# Mutating a nanobody against RsfS

The target was the ribosomal silencing factor RsfS from Moorellales.

Target sequence: MSDILDLAQVVAKAALDKKARDVVILKMDDVTIITDYFVLCTATNRTQAQAIAGNIEHEMKDRDLKVLSREGLREATWILLDYGSVVIHIFQEDMRRFYDLETLWGDATKIEVETELIDF

Starting nanobody (both chains numbered sequentially as shown): QVQLQESGGGLVQPGGSLRLSCIASGRTSDIYIMGWFRQVPGKERTFVSGINLDNGNIYYVNSVKGRFTISRDRAKNTVYLQMNSLKPEDTAVYYCAAVLRSNLRTYWGQGTQVTVSS

Modelled complex:
């Protein structure tokens, strides 16, 4: 398992810890050169979207990773966190449908979010 | 990359109308969303309306629904914002925005001032 995929999984789990819906990892390295993975998720409101973003940033800071760019944190209808090799999109439902990234990148492989069960 | 040029701002009385235009140039075939944000001094830019150019979906923030209409002219790479029933709280600098599908970055125009005052 690559270190970058491991990181995408950490992000996905951090989103799930804050009850994000429809958490999806897209493998982007076959369809673009600008990033390796997207992590998409849905929040039901502004407060949850901000909590998801905050939890992701906390997990990344614990690994000495700083976000390269943030967008949309205040309104939180669409939050983008850019870590270079992993880009996170946190949408409220109407905005998830408006952007429709999964259709835009329909050729990207969807990676299942790993369970919390750990190998021995 | 992409360049965006807004026009159509100005001073108008409450209840009045304005039509904003935004012309895109450069790598326009890579634009997947065009839209409008607005900014009041001392505050962050906030989303107003947008068109997804791939699927045709349109979004409006609740405070402008029924008053603002976004539209496009594909041949001219232009997006319009028809603003009706303007209120003092609509006073802001309005920015055109374009999102490129290749990098999902947002590109901004320089902004056009809209002032609604009695």
């Amino acid at each position: 398992m690559s270190d970058i995929l491991d990181l995408a999984q950490v992000v996905a789990k951090a989103a799930l810890d804050k009850k994000a819906r429809d958490v999806v990892i897209l493998k982007m390295d076959d369809v673009t050169i600008i990033t390796d993975y997207f992590v998409l998720c849905t929040a039901t409101n502004r407060t949850q979207a901000q909590a998801i973003a905050g939890n992701i940033e906390h997990e990344m800071k614990d690994r000495d990773l700083k976000v390269l760019s943030r967008e949309g944190l205040r309104e939180a209808t669409w939050i983008l966190l850019d870590y270079g090799s992993v880009v996170i999109h946190i949408f409220q439902e109407d905005m998830r449908r408006f952007y429709d990234l999964e259709t835009l990148w329909g050729d990207a492989t969807k990676i299942e979010v790993e369970t919390e069960l750990i190998d021995f | 990359q992409v360049q965006l040029q807004e026009s159509g701002g100005g001073l108008v009385q409450p209840g009045g109308s304005l039509r904003l235009s935004c012309i895109a140039s450069g790598r326009t075939s890579d634009i997947y969303i065009m839209g409008w944000f607005r900014q009041v001094p001392g505050k962050e830019r906030t989303f107003v309306s947008g068109i997804n150019l791939d699927n045709g979906n349109i979004y409006y923030v609740n405070s402008v629904k029924g008053r603002f209409t976004i539209s496009r002219d594909r041949a001219k790479n232009t997006v319009y914002l028809q603003m009706n029933s303007l209120k003092p709280e609509d006073t802001a600098v309005y920015y055109c925005a374009a999102v490129l599908r290749s990098n999902l970055r947002t590109y901004w125009g320089q902004g056009t001032q809209v002032t609604v005052s009695s």

All structures and changes in binding described here are computational predictions rather than experimental observations.

## Step 1: D54N

D54N was expected to enhance affinity and became the baseline. In CDR2 of the binder, D54 had only grazed target L104, whereas N54 rested against it. Asparagine is about the same size as aspartate but neutral, so it probably paid a smaller price for shedding water beside a leucine.

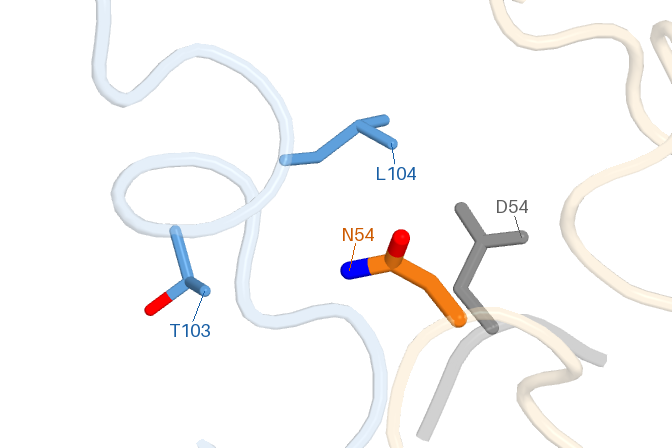
D54N beside target T103 and L104, with the old side chain in gray, the new one in orange and target residues in blue. In every panel, a dashed line is a polar contact in that particular model; the description keeps to bonds found in a majority of the models.

## Step 2: N57S/Y59F

With N57S/Y59F, affinity was expected to stay about the same, and the baseline was kept. Both positions lay in CDR2. Binder N57 had hydrogen-bonded to the backbone of target R97 and leaned on target F98, while the shorter serine lost the bond and hardly reached the ring. Binder F59 kept the tyrosine's contacts with target D94, M95 and F98. Either the lost hydrogen bond and tyrosine hydroxyl mattered little, or the effects cancelled.

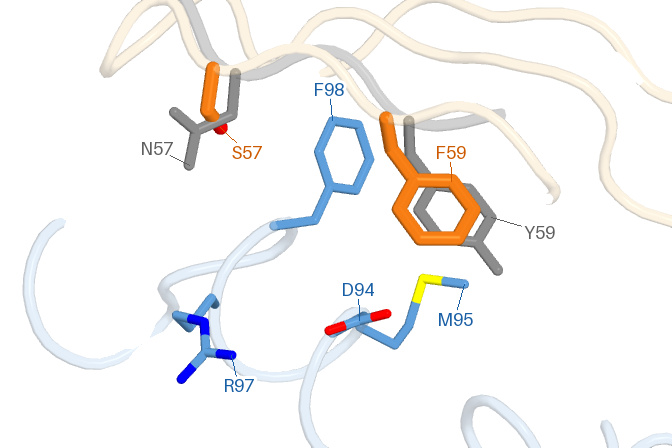
N57S and Y59F near target D94, M95, R97 and F98.

## Step 3: Y59F/T106L

An enhancement in affinity was expected from Y59F/T106L, and both mutations entered the baseline. In CDR3, binder T106 had made no lasting contact, but L106 lay against target W78 and L80, hydrophobic strand residues well suited to a leucine. Binder F59 added target T77 to the tyrosine's contacts with D94, M95 and F98.

The pose also shifted. Binder framework residue F37 joined L106 on target W78 and L80, while binder K43 came near the like charge of target R74. Contacts were lost between binder Y32 and target L101, binder F47 and target F98, and binder N54 and target L104. The new hydrophobic cluster plausibly outweighed these costs, although neither mutation was tested alone.

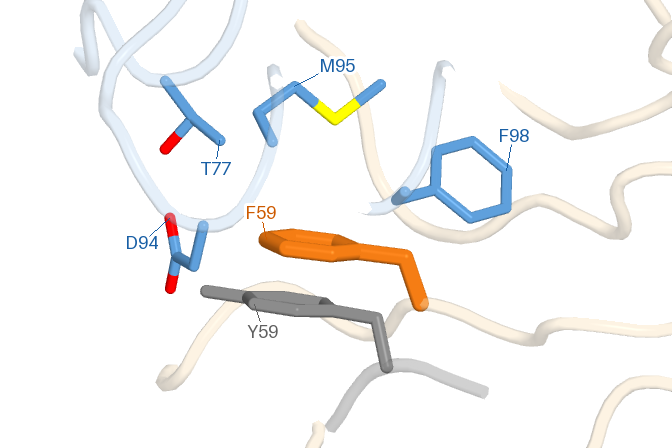
Y59F among target T77, D94, M95 and F98.

## Step 4: Y32H/N57S

Y32H/N57S was expected to enhance affinity further and was carried forward. In CDR1, binder H32 did what the tyrosine had done, hydrogen-bonding to the backbone of target Y99 and touching target Y99 and L104. Binder N57 was by now only brushing target F98, as was its replacement.

The gains appeared elsewhere: binder R27 formed a salt bridge with target D30, and binder E44 settled against target G72 and L73. Smaller side chains may have let the nanobody seat itself differently, but the contacts at the mutated positions did not explain the result.

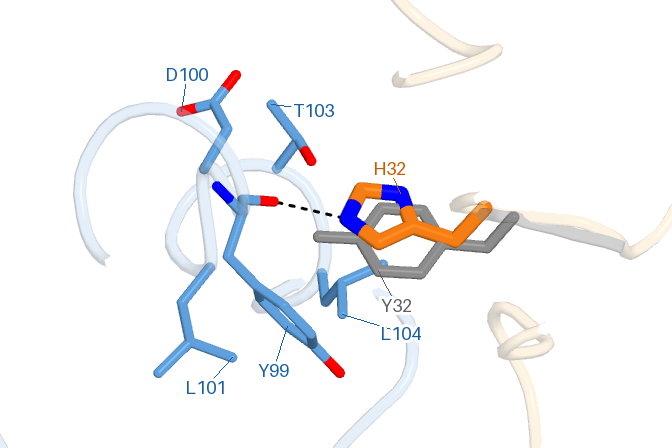
Y32H near target Y99, D100, L101, T103 and L104.

## Step 5: I58T/F59Y

The CDR2 pair I58T/F59Y was expected to reduce affinity and was dropped. Binder position 58 had only marginal contact with target F98 before and after. Binder Y59 kept the phenylalanine's contacts and added a hydrogen bond to target D94, but the salt bridge from binder R27 to target D30 disappeared, as did the contact between binder E44 and target E71. The new bond evidently did not make up for the costs of the pair.

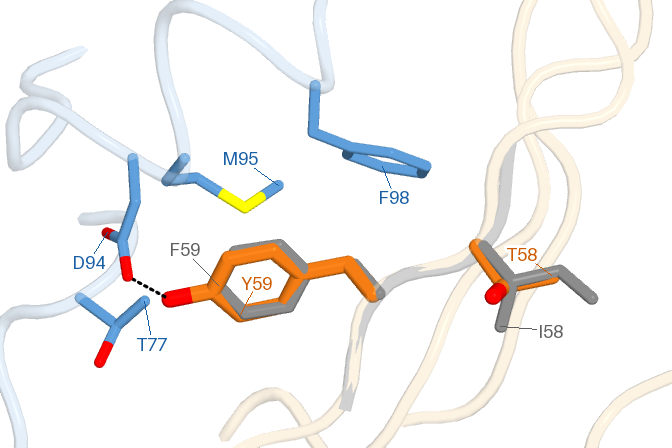
I58T and F59Y near target T77, D94, M95 and F98.

## Step 6: I51F/L106F

For I51F/L106F, the expectation was reduced affinity, so the baseline stood. Binder position 51, in CDR2, remained at the fringe of target F98. Binder F106 still met target W78 and L80, but binder F37 lost its hold on both, while binder I33 gained contact with target W78. The larger ring at 106 may have crowded F37 out of their shared patch, though I51F could also have contributed.

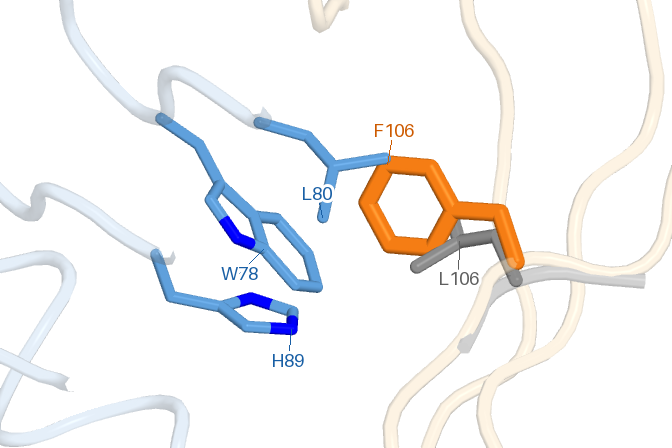
L106F beside target W78, L80 and H89.

## Step 7: I51V/S57T

I51V/S57T was expected to leave affinity essentially unchanged and was not adopted. Old and new side chains at both CDR2 positions only skimmed target F98. Removing a carbon at one peripheral site and adding one at another apparently made little difference.

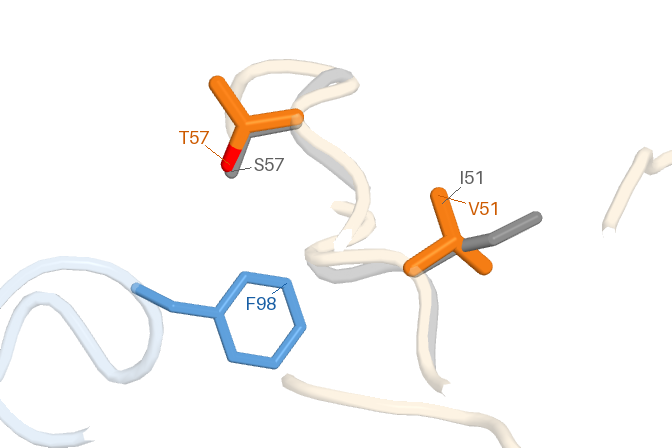
I51V and S57T near target F98.

## Step 8: F59L/S102Y

A large reduction in affinity was expected for F59L/S102Y, which was discarded. Binder L59 still touched target D94, M95 and F98 but no longer reached T77. In CDR3, binder S102 had sat against target D30 and hydrogen-bonded to it. The tyrosine lost both interactions and only grazed target M28 and D107.

Binder R27 also lost its salt bridge to target D30, binder H32 its packing against target Y99, and binder V61 its contact with target T77. A bulky ring probably fitted poorly in the serine's place, but the damage could not be divided between the mutations.

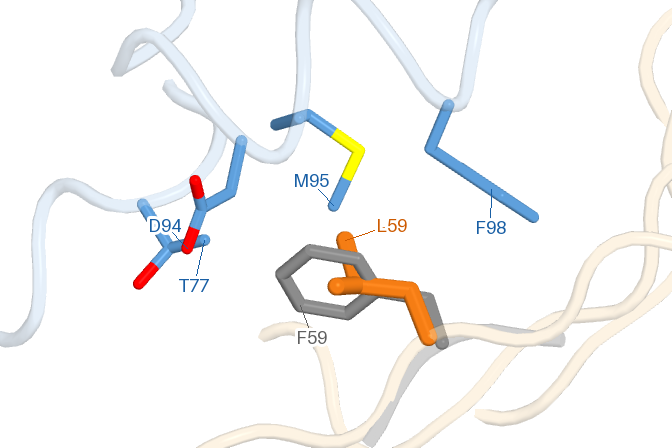
F59L among target T77, D94, M95 and F98.

## Step 9: L104E/L106F

The CDR3 pair L104E/L106F was expected to reduce affinity sharply and was set aside. Binder L104 had nestled among target M28, F38 and L40. The glutamate kept the backbone hydrogen bond to target H89 and gained a hydrogen bond to target Y99, but of those hydrophobic partners it retained only F38. Placing a charge in such a nonpolar site was probably costly.

Binder F106 stayed on target W78 and L80, and binder F37 again lost both. Binder V99 also parted from target Y99. The loss exceeded that in step 6, which also contained L106F, pointing toward the glutamate as an added burden.

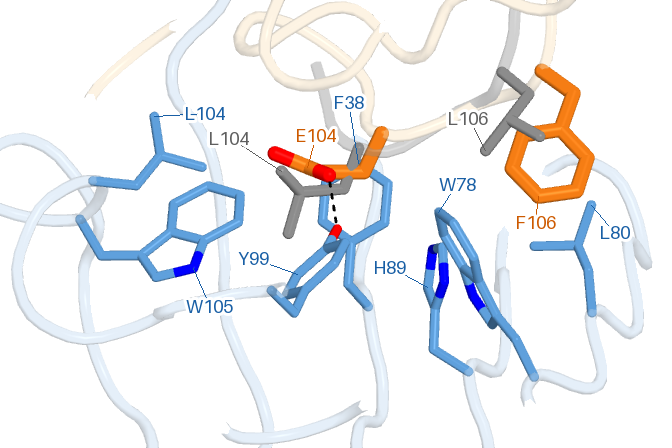
L104E and L106F near target F38, W78, L80, H89 and Y99.

## Step 10: F59Y/N103D

Affinity was expected to be reduced by F59Y/N103D, and neither mutation was kept. Binder Y59 again added a hydrogen bond to target D94 while keeping the ring's other contacts. In CDR3, binder D103 touched target I33 just as the asparagine had.

No lost contact accounted for the result. A new charge beside an isoleucine, on a target with acidic D30 and D36 close in sequence, may have been unfavorable. As in step 5, an extra hydrogen bond did not guarantee a better prediction.

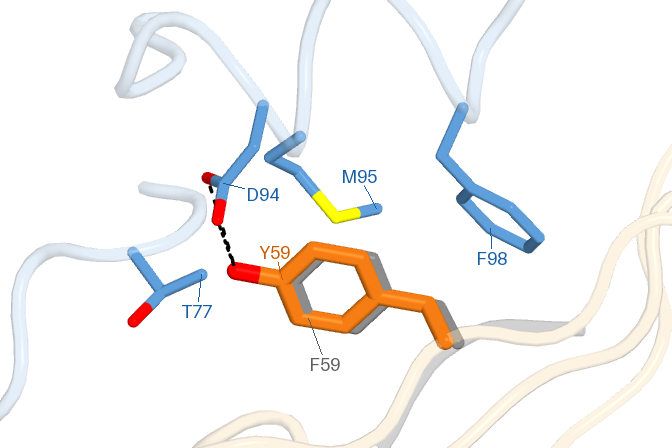
F59Y among target T77, D94, M95 and F98.

## Step 11: N52V/V99I

N52V/V99I was expected to reduce affinity greatly and was rejected. The complex could not be modelled reliably, leaving the new contacts unknown. In the baseline, binder N52 in CDR2 hydrogen-bonded to the backbone of target F98 and Y99, which a valine side chain cannot do. Binder V99 in CDR3 lay against target W78 and Y99, where isoleucine may have been too large. Either change could have been responsible.

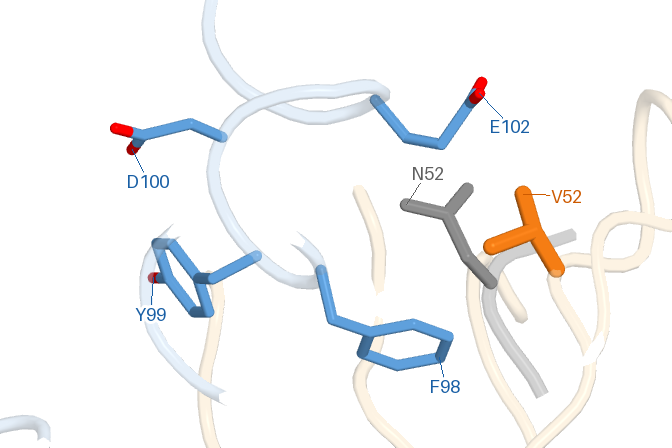
N52V near target F98, Y99, D100 and E102.

## Step 12: L106F

On its own, L106F was expected to reduce affinity, and the baseline kept its leucine. Binder F106 contacted target W78 and L80, and binder F37 once more lost both. The salt bridge from binder R27 to target D30 also went, and a new contact between binder R105 and target V87 did not compensate.

This step tied the displacement of F37, also seen in steps 6 and 9, to L106F. The patch appeared to have room for leucine alongside the framework phenylalanine, but not for a second ring.

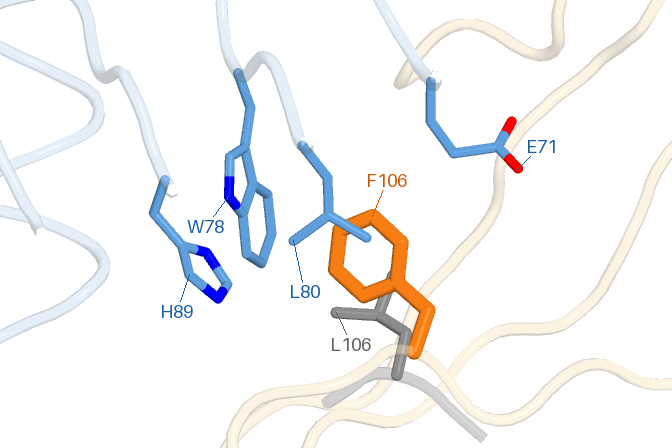
L106F near target E71, W78, L80 and H89.

## Step 13: I33T/S102N

I33T/S102N brought an expected steep reduction in affinity and went no further. No trustworthy binding arrangement emerged, so only the old contacts offered clues. Binder I33 in CDR1 had rested on the rings of target F98 and Y99, to which threonine would offer less nonpolar surface. Asparagine at binder position 102 can donate hydrogen bonds, but it may have been too long to reproduce the serine's fit against target D30.

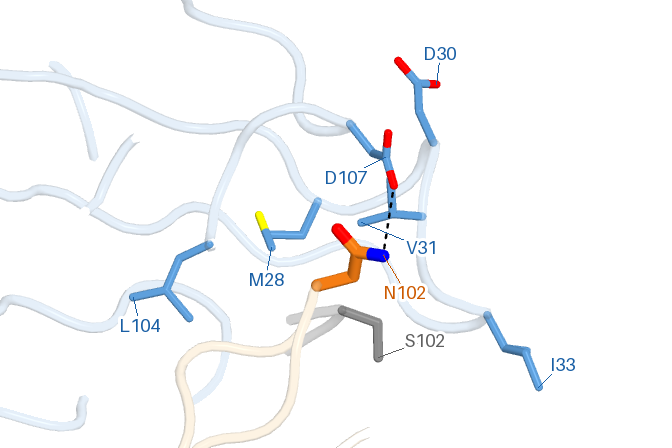
S102N near target M28, D30, V31 and I33.

## Step 14: S102T/R105Y

The CDR3 mutations S102T/R105Y were expected to reduce affinity substantially, leaving the baseline in place. Binder R105 had formed salt bridges with target D36 and D82 and a hydrogen bond to the backbone of target G84. The neutral tyrosine lost all of these and made only glancing contact with target F38 and D82.

Binder T102, despite retaining a hydroxyl, lost the hydrogen bond to target D30 and just brushed target M28, D30 and I33. Binder R101 also came away from target L104. Both mutations removed polar anchors, so either or both may have loosened the loop.

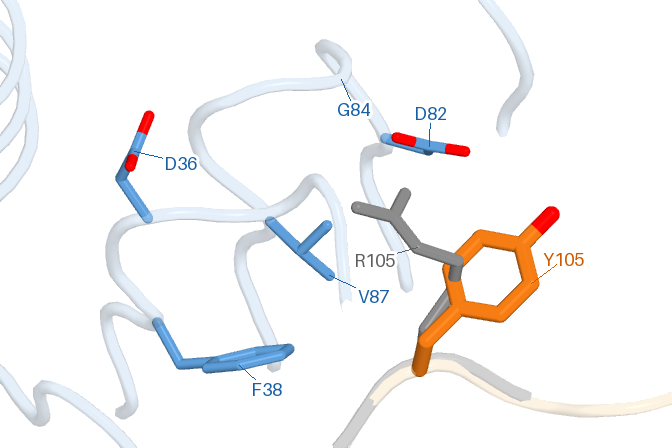
R105Y near target D36, F38, D82, G84 and V87.

## Step 15: H32V/R105W

With H32V/R105W, affinity was expected to be much reduced, and the pair was not retained. The modelled placement was too uncertain for contacts to be read. Valine at binder position 32 lacked the polar ring that had let both tyrosine and histidine bond to the backbone of target Y99. Tryptophan at binder position 105, like tyrosine in step 14, offered no positive charge to target D36 and D82. Their separate effects remained unresolved.

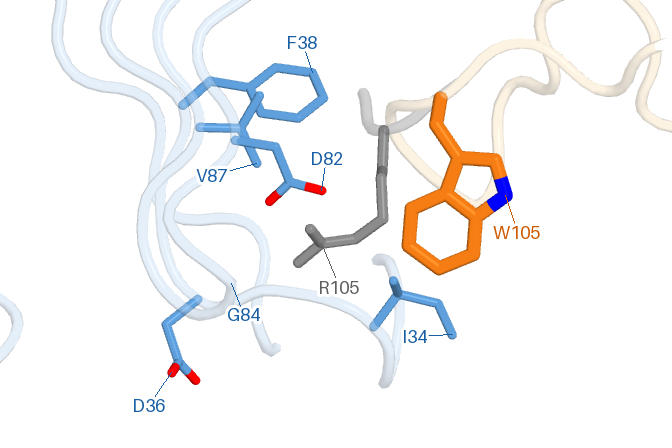
R105W near target I34, D36, F38, D82, G84 and V87.

## Step 16: S102W

The single mutation S102W was expected to reduce affinity markedly and was not kept. Binder W102 still touched target D30 but lost the serine's hydrogen bond. Binder R27 lost its salt bridge to that same aspartate, binder H32 its packing against target Y99, and binder E44 its contact with target G72.

This one substitution thus disturbed contacts well beyond CDR3. Together with the tyrosine, asparagine and threonine variants, it suggested that position 102 needed a very small hydrogen-bond donor.

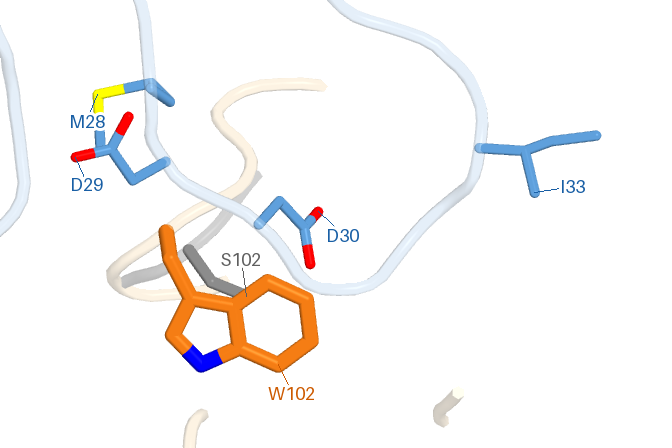
S102W near target M28, D29, D30 and I33.

## The final design

The best design was the baseline from step 4, carrying Y32H/D54N/N57S/Y59F/T106L. It was expected to have greatly enhanced affinity over the starting nanobody, and its interface was predicted with confidence.

Final sequence: QVQLQESGGGLVQPGGSLRLSCIASGRTSDIHIMGWFRQVPGKERTFVSGINLNNGSIFYVNSVKGRFTISRDRAKNTVYLQMNSLKPEDTAVYYCAAVLRSNLRLYWGQGTQVTVSS

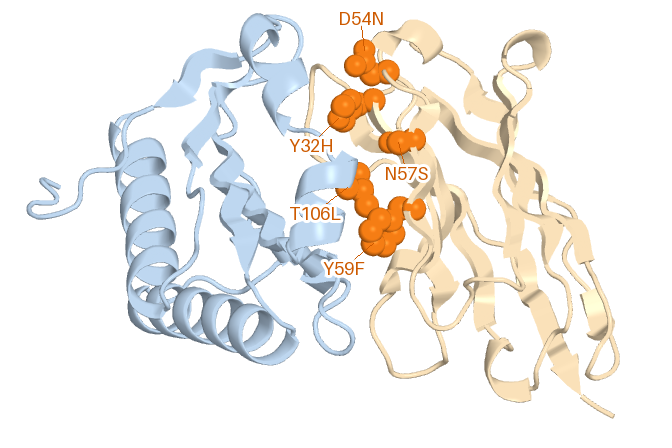
The whole final complex, with the target in pale blue, the binder in pale orange and the side chains that differ from the start as orange spheres.

## What the predictions favor against RsfS

The predictions favored well-fitted hydrophobic side chains on the target's strands: leucine at binder 106 sharing target W78 and L80 with binder F37, and leucine at binder 104 among target M28, F38 and L40. Around target M95, F98 and Y99, the favored design used binder F59, I33 and V99 for nonpolar contact, with binder H32 and N52 bonding to the target backbone. Binder framework residues 44 to 46 extended the interface along target R70 to E75.

The target's acidic residues were matched by positive charges and small donors. Binder R105 paired with target D36 and D82, binder R27 and S102 with target D30, and binder R101 with target D107. Neutral asparagine was preferred to aspartate at binder 54, while binder 51 and 57 tolerated conservative changes.

The clearest things to avoid, each tested alone, were phenylalanine at binder 106 and tryptophan at 102. Evidence from paired mutations also argued against other residues larger than serine at 102, acidic residues at 103 or 104, aromatics in place of R105, and loss of the polar side chains at 32 and 52. Overall, the predictions favored preserving the fit of neighboring residues over adding bulk or an isolated hydrogen bond.